Reading a nanobody interface on Alba, one mutant at a time

The target is the DNA/RNA-binding protein Alba, from the TACK group of archaea: MTEEKQEKEAAPKEEEKPQPKTPSPSENIVLIGKKPVMNYVVACLTFFNSGAKKVIVKARGRAISRAVDTVELLRRAFVKDVQLQNITIGTEEVTRAEGQKANVSSIEIALVKP

The starting binder is a nanobody with this sequence: QVQLQESGGGLVQAGGSLRLSCAASGSTVSKNVMTWYRQAPGKQREWVATMLPNGKTYYASSVEGRFTLSRDNAKNTVYLQMNSLKPEDTAVYYCNLNRGGDQYWGQGTQVTVSS

Structure prediction before any mutation:
Amino acid sequence: MTEEKQEKEAAPKEEEKPQPKTPSPSENIVLIGKKPVMNYVVACLTFFNSGAKKVIVKARGRAISRAVDTVELLRRAFVKDVQLQNITIGTEEVTRAEGQKANVSSIEIALVKP
Amino acid sequence: QVQLQESGGGLVQAGGSLRLSCAASGSTVSKNVMTWYRQAPGKQREWVATMLPNGKTYYASSVEGRFTLSRDNAKNTVYLQMNSLKPEDTAVYYCNLNRGGDQYWGQGTQVTVSS
């Protein structure tokens, strides 16, 4: 982590800021896949134990149920004071094998520690 | 007040075994989430294994099949049996007790696996 301060106001990136294709280590994002729920709970815990105040849990399609399971297990057993700041649902276009495109449902769950 | 004491670390050759112990006082291991973490020099602390109060266990993929969690409720102690040890298992191993979000840490025990 750099010593660069962000309090100089969240100066937005340039007008054409591309969305990162993969999360960087400085973004506290847990992408839910096919691993057991506990793997994702640990990922959230690792961010919080490193001092993060906010963690974003993201999932698409069939992983959405696992994302909710992850957040609920984290809250019930590990960090009982974590708060759901917001939940965003949407649709994402994904590219399948051989370049086929499909729309899938998505969820983003923002978790904050008080 | 909750205190955790790890023991059982040491020097072992690759392929060998060690059993780590984490004895707790001030809180009951069977009513809390018990976790082992490890930290190698120059690396971030990494998760190894977790036992929930109901006894269900989870393992990091790097140790699954080689490490086994257990507990002895009468001694208020959790154990980490480490088999088929590899040099990359070398680290300080820390026990963690999580009581509803309050986390307690032991001092760590050194495990060194020589090739």

The site is a largely hydrophobic, helical patch of Alba, with M38, V42, A77 and F78 among its residues, the polar N49 alongside and loops nearby. Residues are numbered sequentially along each chain, without an antibody numbering scheme. At the start, the binder's V33, T50, L52 and N98 gather around Alba's F78, while its W47 and Y58 rest against M38.

Every structure here is predicted and every outcome comes from comparing computed interface scores, so nothing is measured. Each mutant is made from the baseline, the best design so far, and is compared with it.

What happens when Y58G, N98W and G101M are made together? The binder's Y58, in CDR2, lies on Alba's M38. In CDR3, N98 and G101 both hydrogen bond to the backbone of F78, and N98 also presses against that residue. The mutant scores below the baseline, and no reliable pose emerges. Losing a ring and crowding two close polar contacts could each hurt, but the effects cannot be separated.

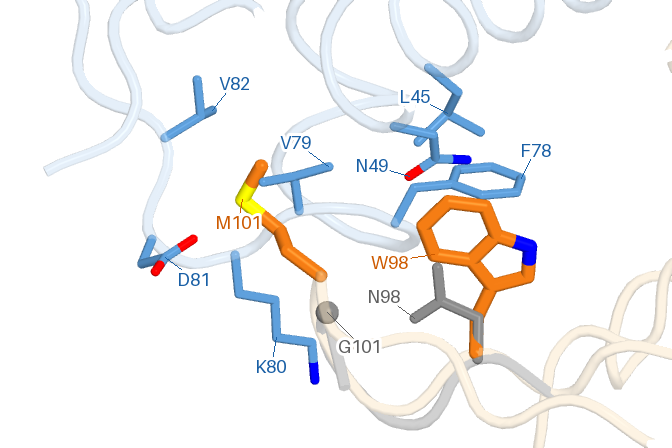
N98W and G101M overlaid on the earlier pose near Alba's N49, F78 and V79, with old side chains in gray, new ones in orange and target residues in blue. Here and below, any dashes link polar atoms that lie close in one sampled model; the text counts only contacts that most of the models share.

How does the binder take V33P, D102R and Q103W? V33, in CDR1, touches Alba's A77 and F78. In CDR3, D102 has no steady partner and Q103 hydrogen bonds to N49. This mutant scores far above the baseline and replaces it.

W103 now lies across Alba's L45, T46 and N49, bonding to N49 through its backbone. P33 keeps F78, and R102 only grazes N49. As the pose shifts, the binder's Y37 reaches V42, W47 adds N39 and L52 adds A77. A broad ring covering the helix is a plausible source of the gain, though the credit belongs to all three substitutions as a set.

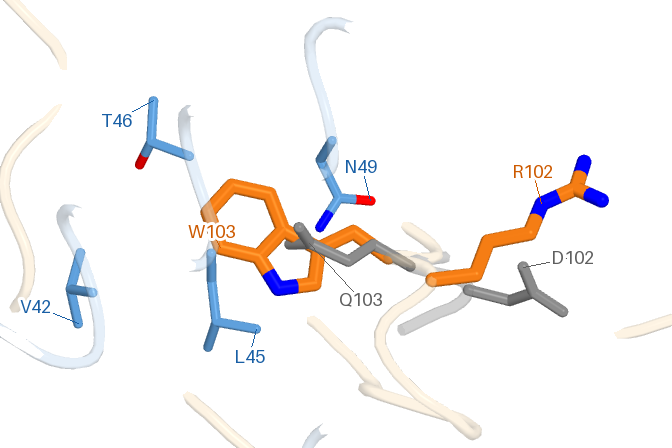
Q103W and D102R beside Alba's L45, T46 and N49, with the old binder overlaid on the new pose.

What about T28P, G100N and W103F? The binder's T28, in CDR1, makes no lasting contact, G100 in CDR3 brushes Alba's F78 and V79, and W103 covers L45, T46 and N49. The result is about level with the baseline, which stays. In a shifted pose, P28 remains uninvolved, N100 bonds to the backbone of K80, and F103 keeps L45 and N49 but loses T46. A small gain and a small loss may be cancelling.

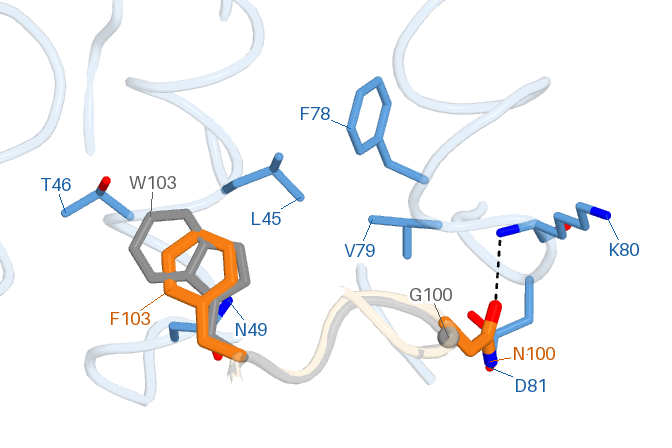
W103F and G100N near Alba's L45, N49 and K80, with the old binder overlaid on the new pose.

What does Y58G do alone? In the baseline, this binder tyrosine rests on Alba's M38 and L73. The substitution is computed to be strongly unfavorable, and the complex has no dependable pose. Glycine leaves nothing to cover those two hydrophobic side chains, so the ring probably helps anchor the binder.

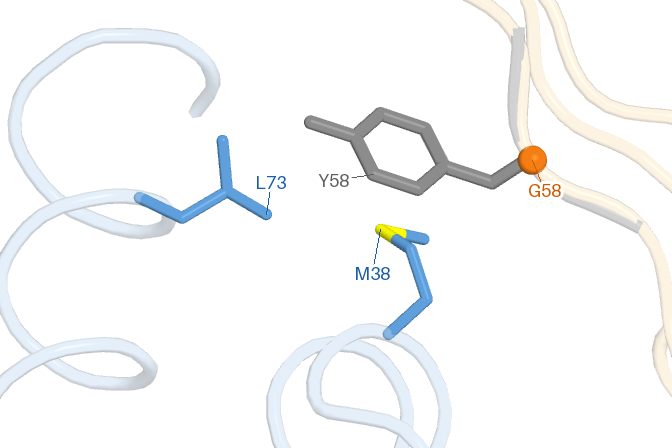
Y58G overlaid on the earlier pose beside Alba's M38 and L73.

How do Y58L, N98W and W103T fare? The binder's Y58 meets Alba's M38 and L73, N98 leans on F78, and W103 spans L45, T46 and N49. Together they score far below the baseline, with no trustworthy placement. Two aromatic contacts shrink while a bulky ring arrives next to F78, and any of these could be responsible.

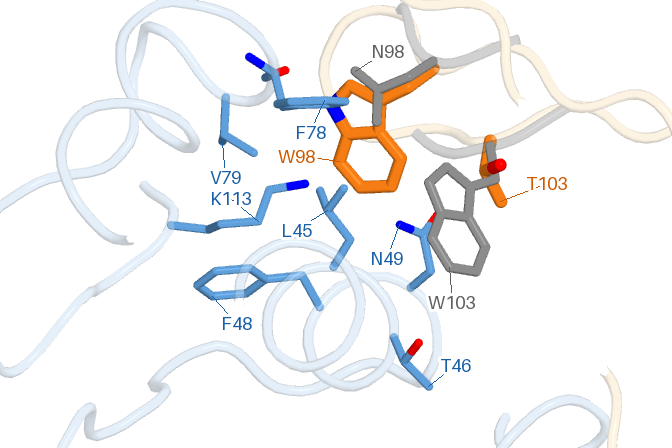
W103T and N98W overlaid on the earlier pose near Alba's L45, N49 and F78.

What follows from P33S, L52F and W103N? The binder's P33 touches Alba's F78, L52 in CDR2 touches both A77 and F78, and W103 sits on the helix around T46. The combination is computed to be highly unfavorable, and the prediction settles on no pose. Two nonpolar contacts turn polar and a third grows, which may spoil the fit in several places.

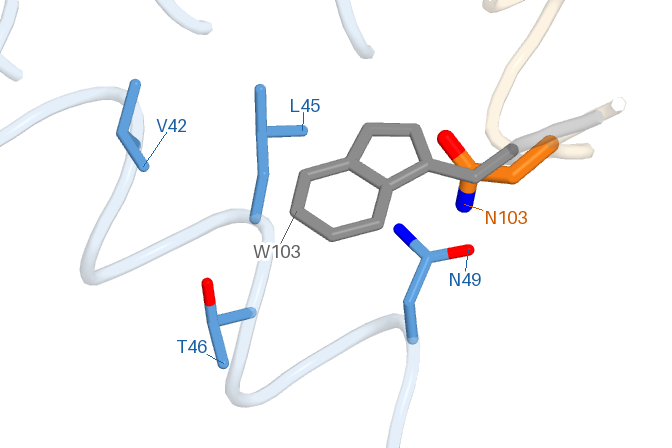
W103N overlaid on the earlier pose beside Alba's L45, T46 and N49.

What is the effect of G100N by itself? The binder's G100 makes only glancing contact with Alba's F78 and V79. The mutant scores above the baseline and takes its place. With a shift in pose, N100 hydrogen bonds to the backbone of K80 and to D81. An amide can both donate and accept hydrogen bonds, which seems to suit this polar loop. The earlier tie now suggests that T28P, W103F or both offset this gain.

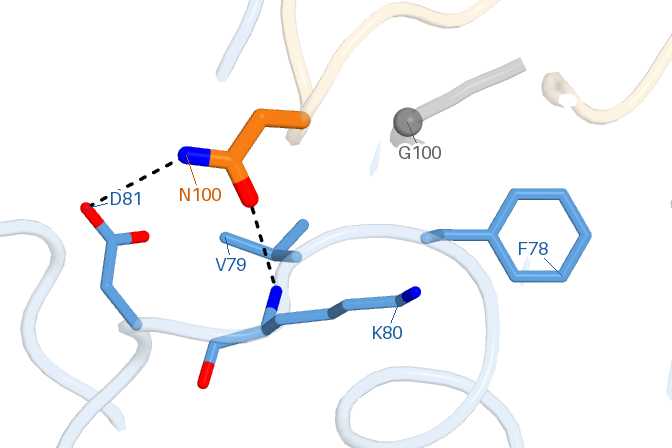
G100N beside Alba's V79, K80 and D81.

How does W103R compare? The binder's tryptophan covers Alba's L45, T46 and N49 and makes a backbone hydrogen bond to N49. Arginine scores far below it. R103 finds a hydrogen bond to T46, but the packing and the N49 bond are gone, and in the shifted pose the binder's T50 loses F78. A flexible, charged side chain is apparently a poor stand-in for a flat ring here.

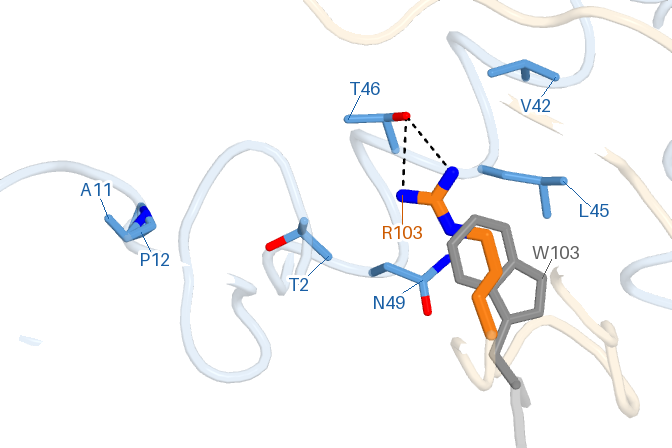
W103R beside Alba's L45, T46 and N49.

Does L52I make a difference? The binder's L52 sits against Alba's A77 and F78. The score is essentially unchanged, so the baseline keeps leucine. Although the pose shifts, I52 touches the same two residues, as might be expected of an equally large hydrophobic side chain.

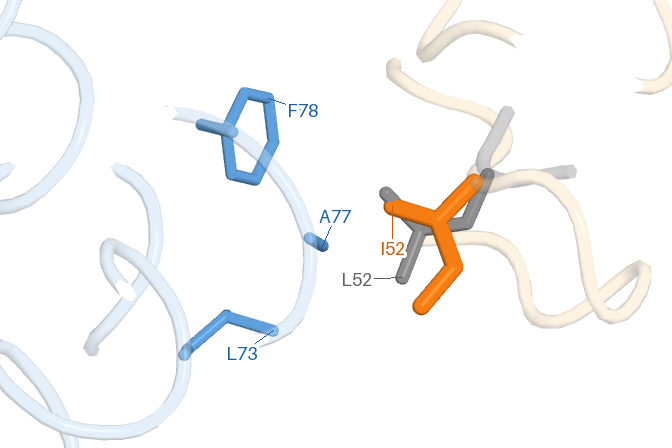
L52I beside Alba's A77 and F78.

And L52I together with G101L and R102Y? The binder's L52 contacts Alba's A77 and F78, G101 uses its backbone to bond with both N49 and F78, and R102 skims N49. This mutant falls far below the baseline and cannot be placed with confidence. Since L52I is neutral alone, suspicion falls on the CDR3 pair. A side chain at 101 may keep the backbone from approaching Alba, though R102Y could also contribute.

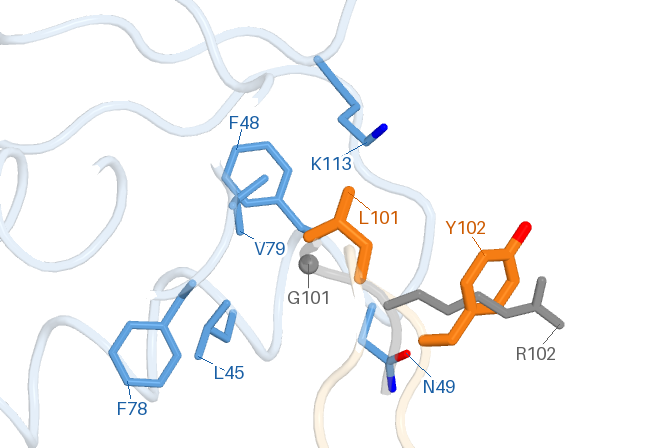
G101L and R102Y near Alba's L45, N49 and F78.

What does N100L change? The binder's N100 hydrogen bonds to Alba's D81 and the backbone of K80. The substitution is computed to be very unfavorable. The pose shifts, and L100 only brushes F78, V79 and K113. Leucine is close to asparagine in size but has no polar groups on its side chain, which points to hydrogen bonding as the value of this position.

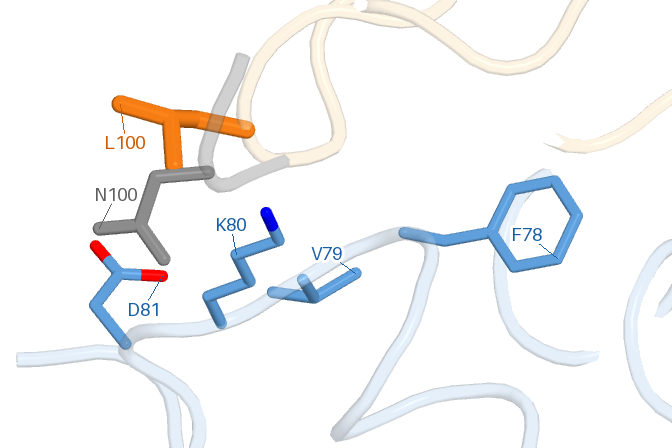
N100L beside Alba's V79, K80 and D81.

Where do Y58S, N100K and R102H lead? The binder's Y58 rests on Alba's M38 and L73, N100 bonds to K80 and D81, and R102 lightly touches N49. The mutant lands far below the baseline and docks differently. S58 ends up against L45 with a hydrogen bond to N49, while K100 and H102 have no steady partners. Lysine might have paired with D81, but no such pair appears. Giving up two useful contacts at once probably explains the move.

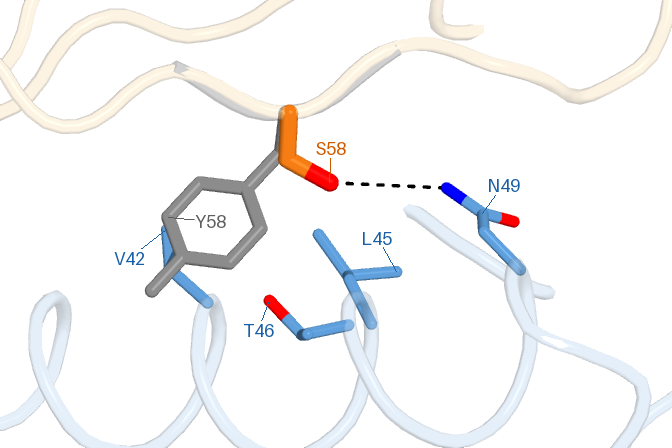
Y58S near Alba's L45 and N49, with the old binder overlaid on the new pose.

What comes of P33R, Y58S and N100G? The binder's P33 touches Alba's F78, Y58 covers M38 and L73, and N100 holds the loop at K80 and D81. The set is computed to be strongly unfavorable and yields no convincing pose. It undoes the gain at 100, removes the ring at 58 and brings a charge beside F78, so there are several likely causes.

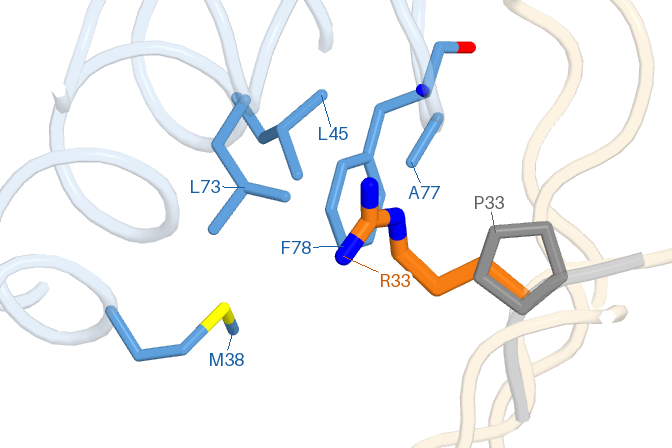
P33R overlaid on the earlier pose near Alba's L73, A77 and F78.

How does the interface respond to W103I? The binder's W103 stretches over Alba's L45, T46 and N49. Isoleucine scores far below the baseline. In the shifted pose it touches only N49, without the backbone hydrogen bond. Hydrophobicity alone does not seem to be enough, and the reach and flat face of the ring probably matter.

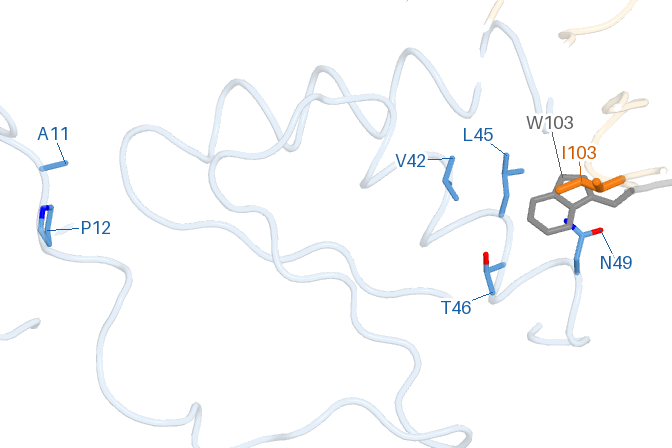
W103I beside Alba's L45, T46 and N49.

What do T50V, L52I and P53S do to CDR2? The binder's T50 touches Alba's M38 and F78, L52 touches A77 and F78, and P53 has no regular partner. The trio is computed to be favorable and becomes the baseline.

V50 and I52 keep the same neighbors, and S53 still has none. The pose shifts, and the binder's N98 regains its hydrogen bond to the backbone of F78. Valine trades a hydroxyl for a methyl between two nonpolar residues, and serine may loosen the loop, but the contacts do not reveal which change matters.

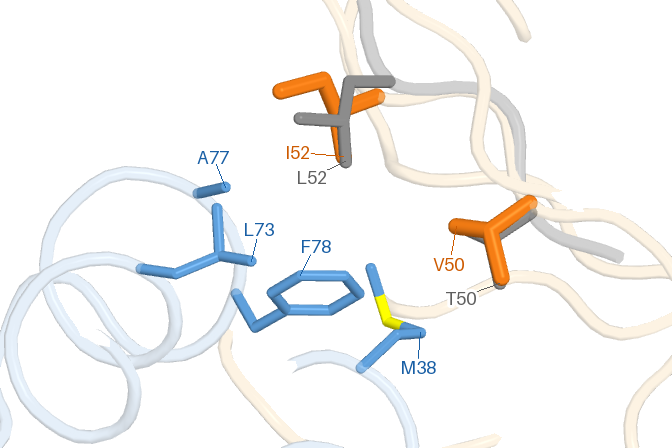
L52I and T50V near Alba's M38, A77 and F78.

What is the result of P33F? The binder's P33 sits against Alba's F78. The mutant scores below the baseline. F33 touches L73 as well as F78, but the binder takes a different pose. The larger ring may not fit the original arrangement, so an added local contact need not improve the whole interface.

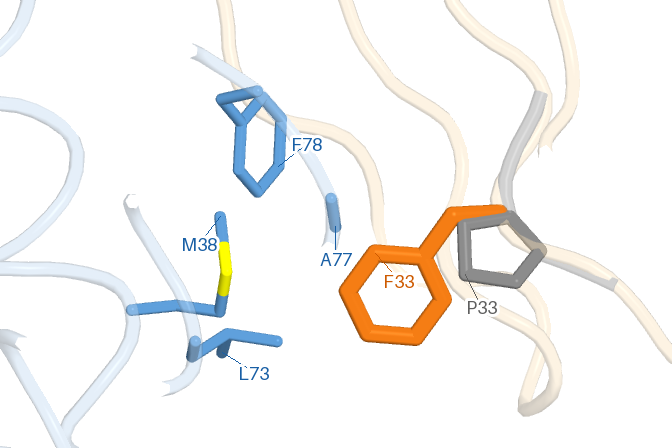
P33F near Alba's L73 and F78, with the old binder overlaid on the new pose.

How do P33V, V50T and W103F work together? The first two restore starting residues where the binder's P33 meets Alba's F78 and V50 meets M38 and F78. The third replaces the ring on L45, T46 and N49. The score drops far below the baseline.

V33 and T50 keep those partners, while F103 again misses T46. As the pose shifts, the binder's Y37 loses V42, W47 loses N39 and N98 loses its bond to F78. Individually conservative changes appear to add up to a looser fit.

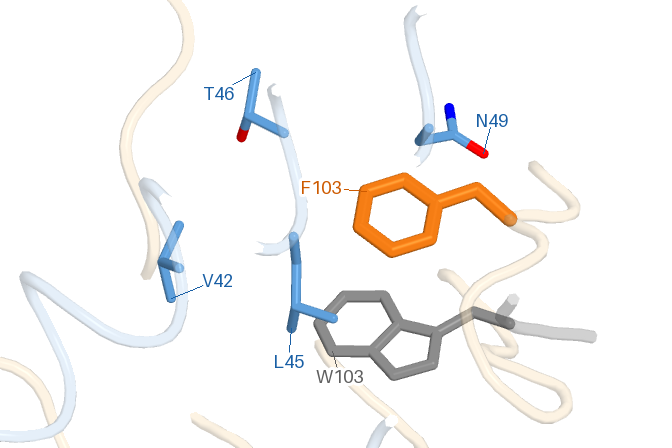
W103F beside Alba's L45, T46 and N49.

What happens with P33F, V50D and R102Y? The binder's P33 and V50 both contact Alba's F78, V50 also meets M38, and R102 grazes N49. This mutant is computed to be highly unfavorable, with no reliable pose. P33F is already unfavorable alone, and burying an aspartate between methionine and phenylalanine is likely to cost more. The part played by R102Y is unclear.

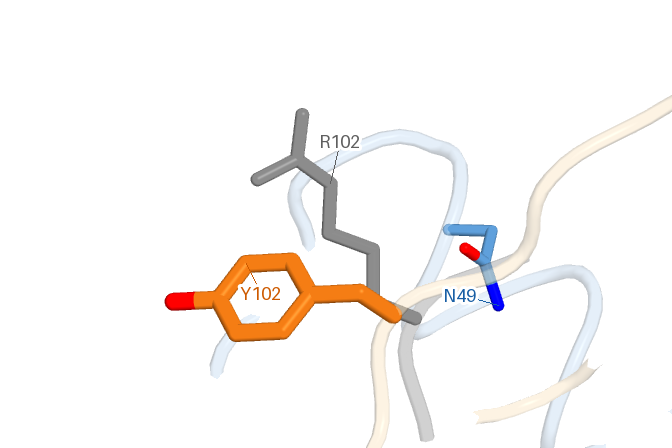
R102Y overlaid on the earlier pose beside Alba's N49.

The best design carries V33P, T50V, L52I, P53S, G100N, D102R and Q103W. It scores far above the start and has a confidently predicted interface: QVQLQESGGGLVQAGGSLRLSCAASGSTVSKNPMTWYRQAPGKQREWVAVMISNGKTYYASSVEGRFTLSRDNAKNTVYLQMNSLKPEDTAVYYCNLNRNGRWYWGQGTQVTVSS

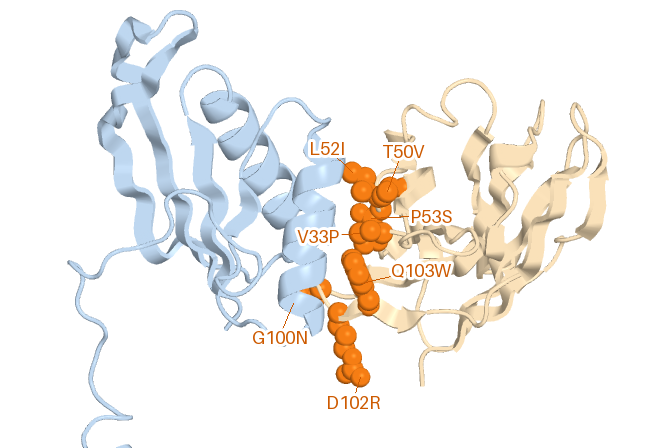
The final complex, with Alba in pale blue, the binder in pale orange and side chains that differ from the start as orange spheres.

The predictions favor a binder that surrounds Alba's F78 with compact nonpolar side chains: proline at 33, valine at 50, and isoleucine or leucine at 52. They favor aromatic rings on the helical surface, with Y58 over M38 and L73 and W103 over L45, T46 and N49, while the framework's Y37 and W47 cover V42.

The polar contacts come from CDR3. The binder's N100 bonds to Alba's K80 and D81 and, through its backbone, to K113. N98 bonds to the backbone of F78, and G101 to both F78 and N49. Those two are worth keeping small, although neither was changed alone.

The predictions disfavor stripping the ring from 58, putting arginine or isoleucine at 103, placing leucine at 100 and enlarging 33 to phenylalanine. Charged residues next to F78 also look risky, though that evidence comes only from combined substitutions.